Q: The target is a Knr4/Smi1-like domain-containing protein from Pseudomonadota: MPFNLSEEQLAQTEEELGAKLPHEYREAMKLDNGGEASTEEDDWEFYPIKDTSDRERLSSTCNHIINETESCKGFGNFPEEAVAIASNGLGDQMIFIKESEHFLKGVFLWLHETGELQELAATFNEIEKL

The starting nanobody, numbered sequentially rather than by an antibody scheme, is: EVQLLESGGGEVQPGGSLRLSCAASGFTFSKSYMSWYRQAPGKQREWVSTISINGNTYYAESVKGRFTISRDNAKNTLYLQMSSLRAEDTAVYYCAKTYIIDGRVSEEYASWGQGTLVTVKP

Computed backbone of the complex, before any changes:
């Protein structure tokens, strides 16, 4: 069950990732760590950001973006620079792409069967988080 | 940090040849799509060529048959062999790390080198 997320916990994940996550995504996860979104063709469930502030939060955020990204890398065609932030339940992932020490502003769809990328939005604020 | 450094530009007579190189670092070169672009004075930057992760090559119609893109993954180096050069090939040539998004080479998300000038004399 998602909860509010502290700046401190978010910063720990950003340290592991090596870059600050896009601003509007950061603010959305601080208010509701997880949650859902809709895009034209899919419904999405956000992975949470890891929260180690107590045992229940640690337990409920085990499917966090770092773990889910590592799981996606096991499929072979997942981009090395990608960070998975949500699932449509069919294996496809909503991702950010990290270049060096910055995330690209775009929000992308990774299609698991083909490895193709599509642009879902130019910025995260265009994603309707419910 | 992605770093791309072009070299090999210069002046050449019409019909001549040049080979451009691009030294790449800061990313896994062998797992990246790589492209050449060019920008003539007063014009928008235009796509020239792309080479895929698997070595498949693609060319703009204006250079097809005259230019050859290649890569050396062991040396992290991208090449553009240019032949039968024409005055309209005069431009600054840019090496780029690119993504294929929505079935197209994406300029918006590309990482760019600083460019190397190719001048084809009248």
């Amino acid at each position: 069950m998602p909860f509010n997320l502290s700046e401190e916990q978010l910063a720990q994940t950003e340290e592991e990732l090596g870059a600050k996550l896009p601003h509007e995504y950061r603010e959305a996860m601080k208010l509701d760590n997880g949650g859902e979104a809709s895009t034209e063709e899919d419904d999405w469930e956000f992975y949470p950001i890891k929260d180690t502030s107590d045992r229940e939060r640690l337990s409920s955020t085990c499917n966090h973006i770092i773990n889910e990204t590592e799981s996606c890398k096991g499929f072979g065609n997942f981009p090395e620079e990608a960070v998975a932030i949500a699932s449509n339940g069919l294996g496809d992932q909503m991702i950010f792409i990290k270049e060096s020490e910055h995330f690209l502003k775009g929000v992308f769809l990774w299609l698991h069967e083909t490895g193709e990328l599509q642009e879902l939005a130019a910025t995260f604020n265009e994603i309707e988080k419910l | 940090e992605v770093q791309l450094l072009e070299s090999g530009g210069g002046e050449v007579q019409p019909g001549g040849s040049l080979r451009l190189s691009c030294a790449a670092s800061g990313f896994t070169f062998s797992k990246s799509y790589m492209s050449w672009y060019r920008q003539a004075p007063g014009k928008q930057r235009e796509w020239v060529s792309t080479i895929s992760i698997n070595g498949n090559t693609y060319y703009a119609e204006s250079v097809k048959g005259r230019f050859t893109i290649s890569r050396d993954n062991a040396k992290n180096t991208l090449y553009l062999q240019m032949s039968s050069l024409r005055a309209e090939d005069t431009a600054v040539y840019y090496c780029a790390k690119t993504y294929i998004i929505d079935g197209r080479v994406s300029e918006e998300y590309a990482s760019w080198g600083q460019g190397t000038l190719v001048t084809v004399k009248p």

A: Every structure and binding outcome here is computed, not measured.

Q: In the first round, the binder's tyrosine 99 goes to asparagine and isoleucine 101 to alanine. Does it become less sticky?

A: Yes, it is predicted to be far less sticky. In CDR3, Tyr99 rests against target Ile97 and hydrogen-bonds to Glu99, while Ile101 covers target Phe108, Gln118 and Glu119. Smaller side chains probably sacrifice that packing, though no reliable pose emerges.

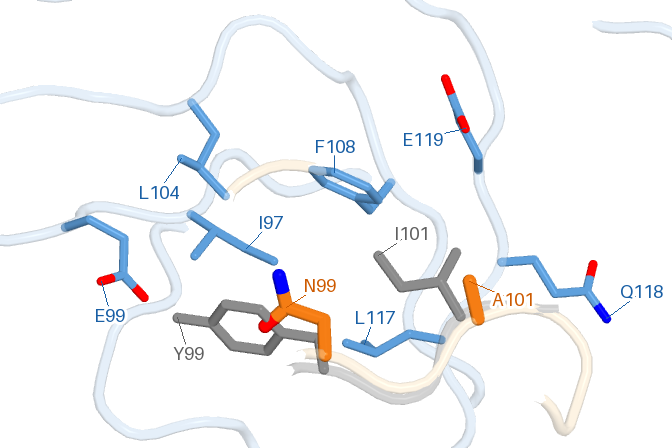
Tyrosine 99 to asparagine and isoleucine 101 to alanine, overlaid on the earlier pose near target Glu99 and Phe108, with old side chains gray, new ones orange and target residues blue. These views use one predicted model apiece and draw its polar contacts as dashes; the discussion ignores those that don't recur across predictions.

Q: Does changing aspartate 102 to asparagine and tyrosine 109 to leucine improve binding?

A: No, predicted binding is much worse. Binder Asp102 bonds to the target's backbone, and Tyr109 lies against target Leu104 and Phe108 while hydrogen-bonding to Glu119. Leucine cannot make that bond, but without a dependable pose the cause is uncertain.

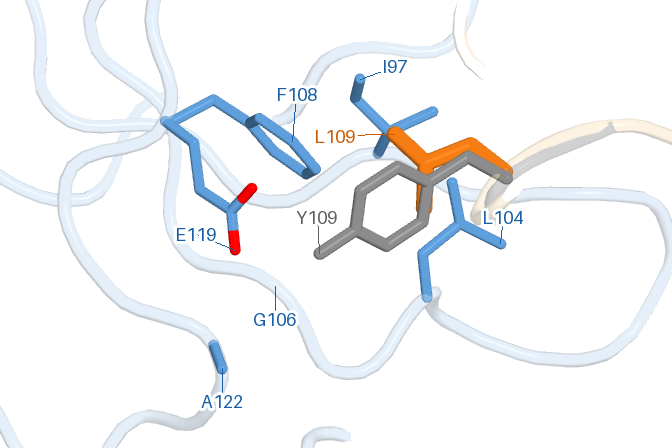
Tyrosine 109 to leucine, overlaid on the earlier pose near target Leu104, Phe108 and Glu119.

Q: Would you keep or drop threonine 28 to arginine with tyrosine 109 to phenylalanine?

A: Drop it; modelled binding suffers. The replacements remove hydroxyls that may anchor the binder to target Glu80 and Glu119, respectively. The variant cannot be placed with confidence.

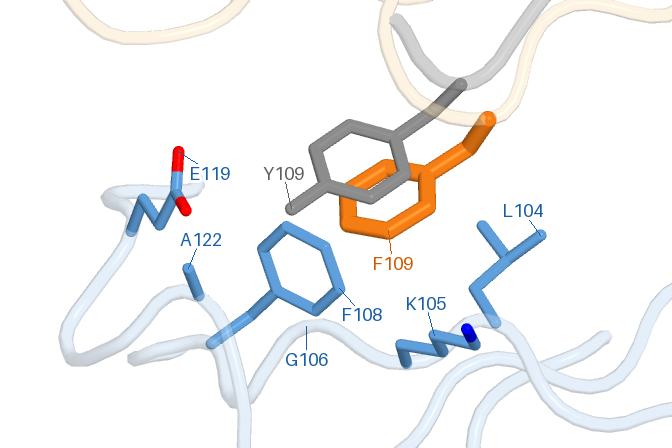
Tyrosine 109 to phenylalanine, overlaid on the earlier pose near target Phe108 and Glu119.

Q: Is the effect of glutamate 108 to tyrosine with tyrosine 109 to glutamine positive, negative or null?

A: Strongly negative for predicted affinity, with no trustworthy pose. Removing binder Glu108 should ease repulsion from target Glu119, but losing the Tyr109 ring may cost more.

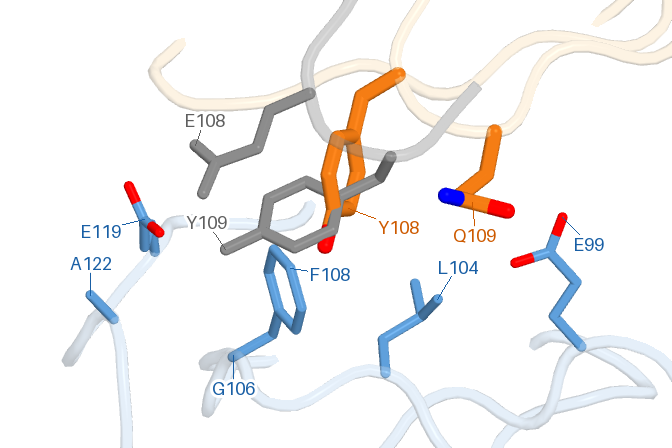
Glutamate 108 to tyrosine and tyrosine 109 to glutamine, near target Phe108 and Glu119.

Q: With lysine 31 to arginine and serine 32 to tyrosine, does the binder lose stickiness?

A: No, it is predicted to be far stickier, and this becomes the baseline. The old CDR1 residues hardly engage the target. Now Arg31 hydrogen-bonds to the backbone of target Lys73, Phe75 and Phe78, which suits arginine's branched array of donors. Tyr32 lays its ring against target Pro79 and bonds to Glu81 and the Glu80 backbone.

The pose also shifts: binder Tyr33 gains contacts with target Thr114 and Glu116, while binder Lys97 and Tyr99 lose their bonds to target Glu99. Neither replacement can take sole credit.

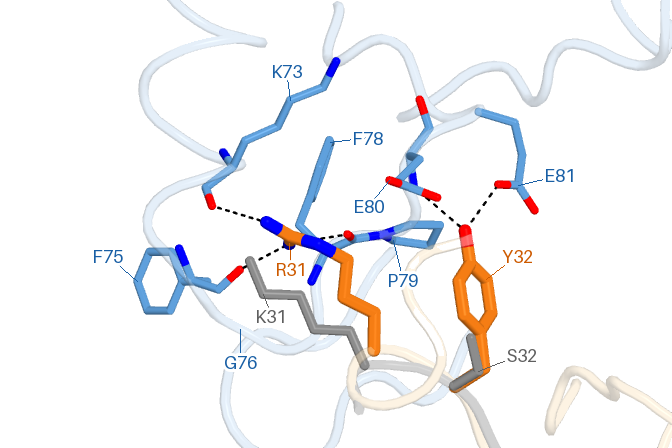
Lysine 31 to arginine and serine 32 to tyrosine near target Lys73 and Pro79, with the old binder overlaid on the new pose.

Q: Does tyrosine 32 to asparagine with isoleucine 100 to arginine improve on that?

A: No, computed binding is much worse, and no convincing pose appears. Asparagine lacks the ring that meets target Pro79, and arginine may disturb CDR3 where Ile100 leans on target Glu116.

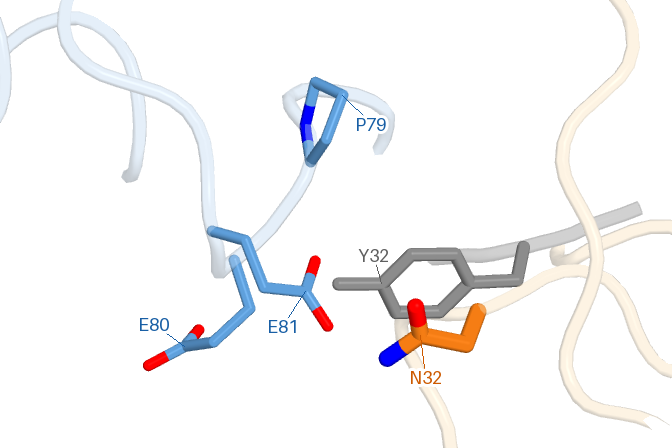
Tyrosine 32 to asparagine, near target Pro79, Glu80 and Glu81.

Q: Would you keep arginine 31 to asparagine with isoleucine 100 to lysine?

A: Drop it; predicted binding weakens. Lys100 forms a salt bridge with target Glu116, and Asn31 finds different backbone partners, target Asn77 and Gly115. But the binder moves, separating its Thr28 from target Glu80 and its Tyr32 from target Pro79. Those losses plausibly outweigh the gains.

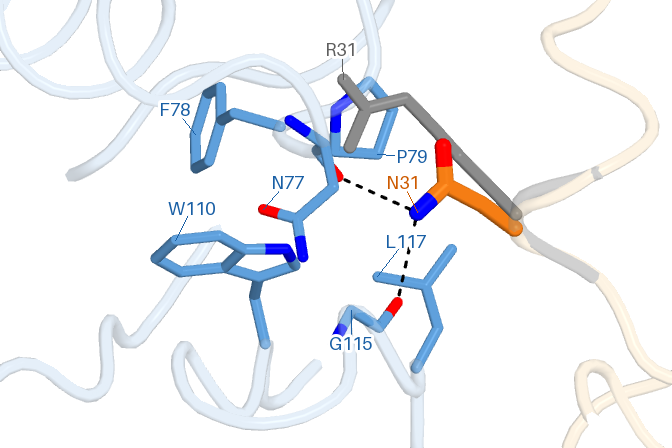
Arginine 31 to asparagine near target Asn77 and Gly115, with the old binder overlaid on the new pose.

Q: What is the effect on affinity of tyrosine 32 to asparagine with tyrosine 33 to glycine?

A: Strongly negative, as modelled. Asn32 only grazes target Glu81, Gly33 gives up the bonds to target Thr114 and Glu116, and the pose shifts. Removing both rings probably strips away much of CDR1's contact surface.

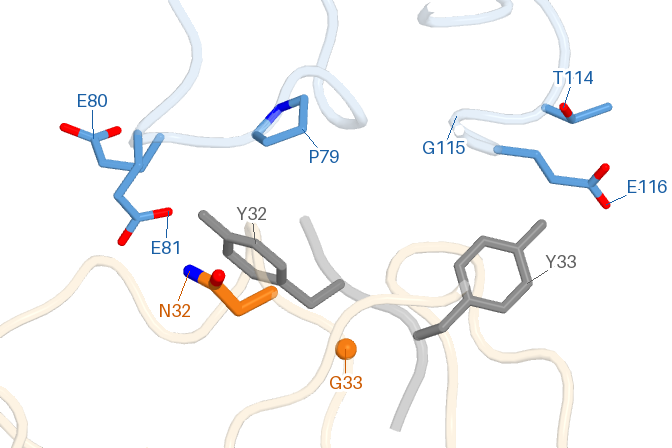
Tyrosine 32 to asparagine and tyrosine 33 to glycine, near target Glu81 and Glu116.

Q: With tyrosine 33 to phenylalanine and asparagine 54 to aspartate, is the binder less sticky?

A: No, it is expected to be stickier, and both join the baseline. Phe33 forgoes tyrosine's hydrogen bonds and settles against target Gly115 and Glu116, suggesting the ring is enough. In CDR2, Asn54 has no stable contact and Asp54 merely brushes target Glu113, so the contacts don't clearly explain the gain.

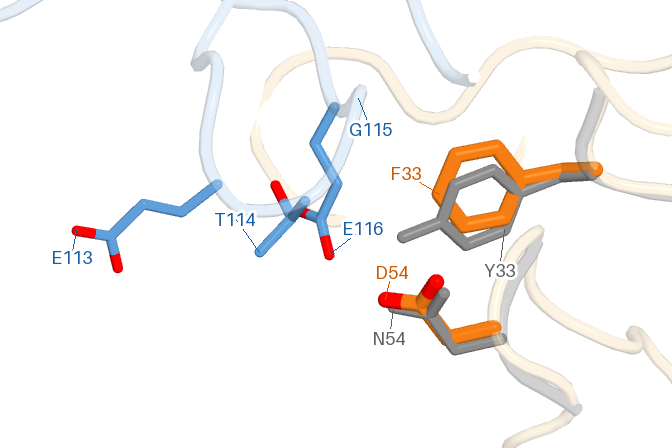
Tyrosine 33 to phenylalanine and asparagine 54 to aspartate, near target Glu113 through Glu116.

Q: Does isoleucine 100 to valine with glycine 103 to arginine improve binding?

A: No, it makes predicted binding worse. Val100 retains the packing against target Glu116 and the backbone bond with Leu117, and binder position 103 stays marginal. No obvious cause shows in the contacts.

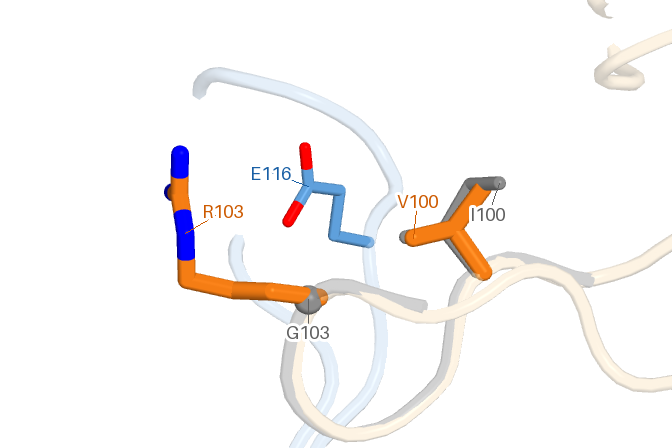
Isoleucine 100 to valine and glycine 103 to arginine, near target Glu116.

Q: Keep or drop glycine 103 to tyrosine with tyrosine 109 to aspartate?

A: Drop it; computed binding suffers badly, leaving no reliable pose. Binder Tyr109 sits against target Leu104 and Phe108, a greasy patch where a carboxylate probably fits poorly. Replacing the flexible glycine could also strain CDR3.

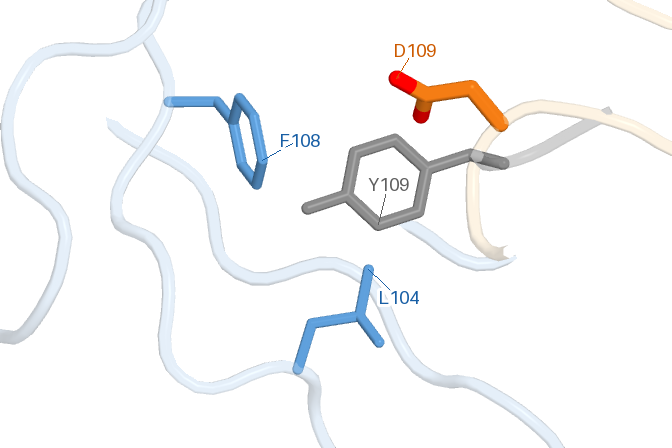
Tyrosine 109 to aspartate, overlaid on the earlier pose near target Leu104 and Phe108.

Q: Is isoleucine 53 to tyrosine with tyrosine 109 to leucine positive, negative or null?

A: Positive for predicted affinity, so both enter the baseline. Where Ile53 simply touches target Asn77, Tyr53 adds hydrogen bonds to it and to the target's Glu113 backbone. Leu109 holds target Leu104 but releases Phe108. The same leucine appears in the second round's loss, but with another partner and starting pose, so context may matter.

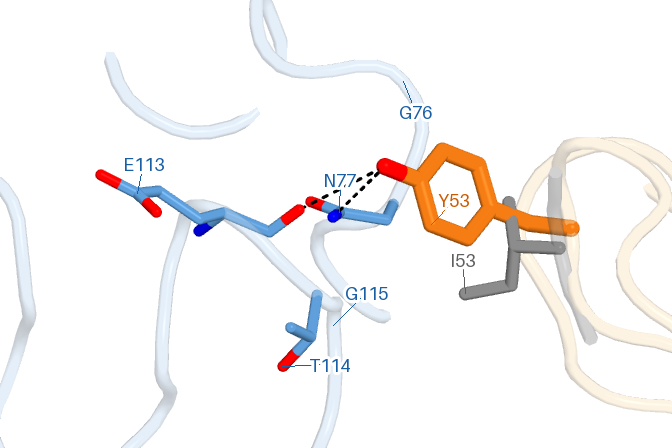
Isoleucine 53 to tyrosine, near target Asn77 and Glu113.

Q: Does isoleucine 100 to arginine with leucine 109 to histidine make the binder less sticky?

A: Yes, less sticky in the prediction. Arg100 keeps isoleucine's contacts and adds a salt bridge to target Glu116, while His109 still meets target Leu104. Perhaps pulling these more polar groups out of water costs more than the bridge repays.

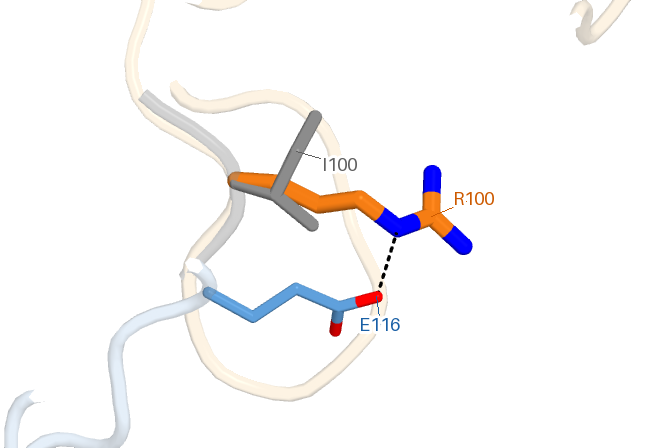
Isoleucine 100 to arginine, near target Glu116.

Q: Does binding improve with tyrosine 32 to histidine and isoleucine 100 to phenylalanine?

A: No, modelled binding is far worse. His32 still touches target Pro79 but loses the hydrogen bonds to Glu80 and Glu81. Phe100 preserves isoleucine's contacts, making binder position 32 the likelier cause.

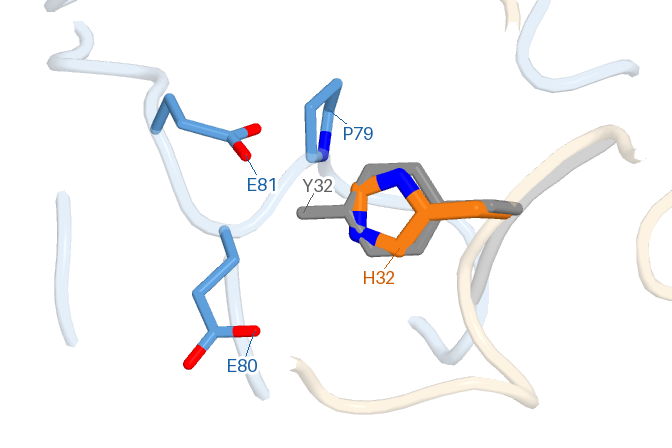
Tyrosine 32 to histidine, near target Pro79, Glu80 and Glu81.

Q: Would you keep serine 30 to asparagine with tyrosine 32 to leucine?

A: Drop it; expected binding falls sharply. Asn30 loses serine's faint contact with target Gly76, and Leu32 makes none of tyrosine's contacts. The binder's neighbouring Arg31 and Phe33 also loosen, suggesting that hydrophobic bulk alone cannot seat this loop.

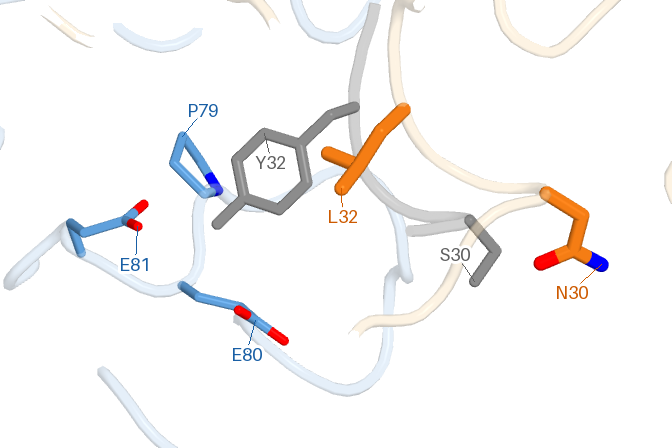
Serine 30 to asparagine and tyrosine 32 to leucine, with target Pro79 through Glu81.

Q: Which way does affinity go with tyrosine 32 to serine and isoleucine 100 to phenylalanine?

A: The predicted effect is strongly negative. Serine keeps a hydroxyl but probably cannot reach target Glu81 or cover Pro79 as tyrosine does. With no credible pose, the role of binder Phe100 is unresolved.

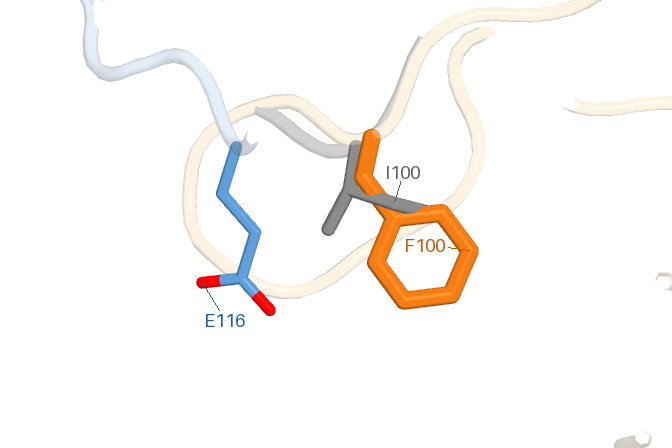
Isoleucine 100 to phenylalanine, near target Glu116.

Q: Which design comes out best?

A: The baseline from round twelve, with a confidently modelled interface and far better predicted binding than the start. It carries Arg31, Tyr32, Phe33, Tyr53, Asp54 and Leu109: EVQLLESGGGEVQPGGSLRLSCAASGFTFSRYFMSWYRQAPGKQREWVSTISYDGNTYYAESVKGRFTISRDNAKNTLYLQMSSLRAEDTAVYYCAKTYIIDGRVSEELASWGQGTLVTVKP

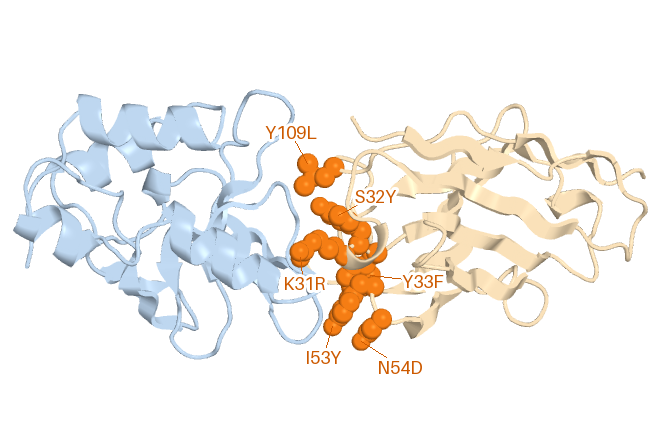
The final complex, with the target pale blue, the binder pale orange and side chains changed from the start as orange spheres.

Q: What does this target want from a binder?

A: The predictions favor a CDR1 that grips the target from Lys73 to Glu81: threonine at 28 bonding to target Glu80, arginine at 31 donating bonds to the backbone, and tyrosine at 32 supplying both ring and hydroxyl. They also favor aromatics at binder positions 33 and 53, facing target Glu113 through Glu116 and Asn77.

In CDR3, Lys97 and Tyr99 engage target Glu81, while Ile100 and Asp102 pair backbones with target Leu117. Hydrophobic side chains at binder positions 101 and 109 cover target Phe108, Leu117 and Leu104.

Although replacements come in pairs, which blurs individual blame, the predictions argue against replacing binder Tyr32 or Ile100, or putting glutamine, aspartate or histidine at 109. Even on this glutamate-rich surface, they favor close packing and well-placed hydrogen bonds over simply adding salt bridges.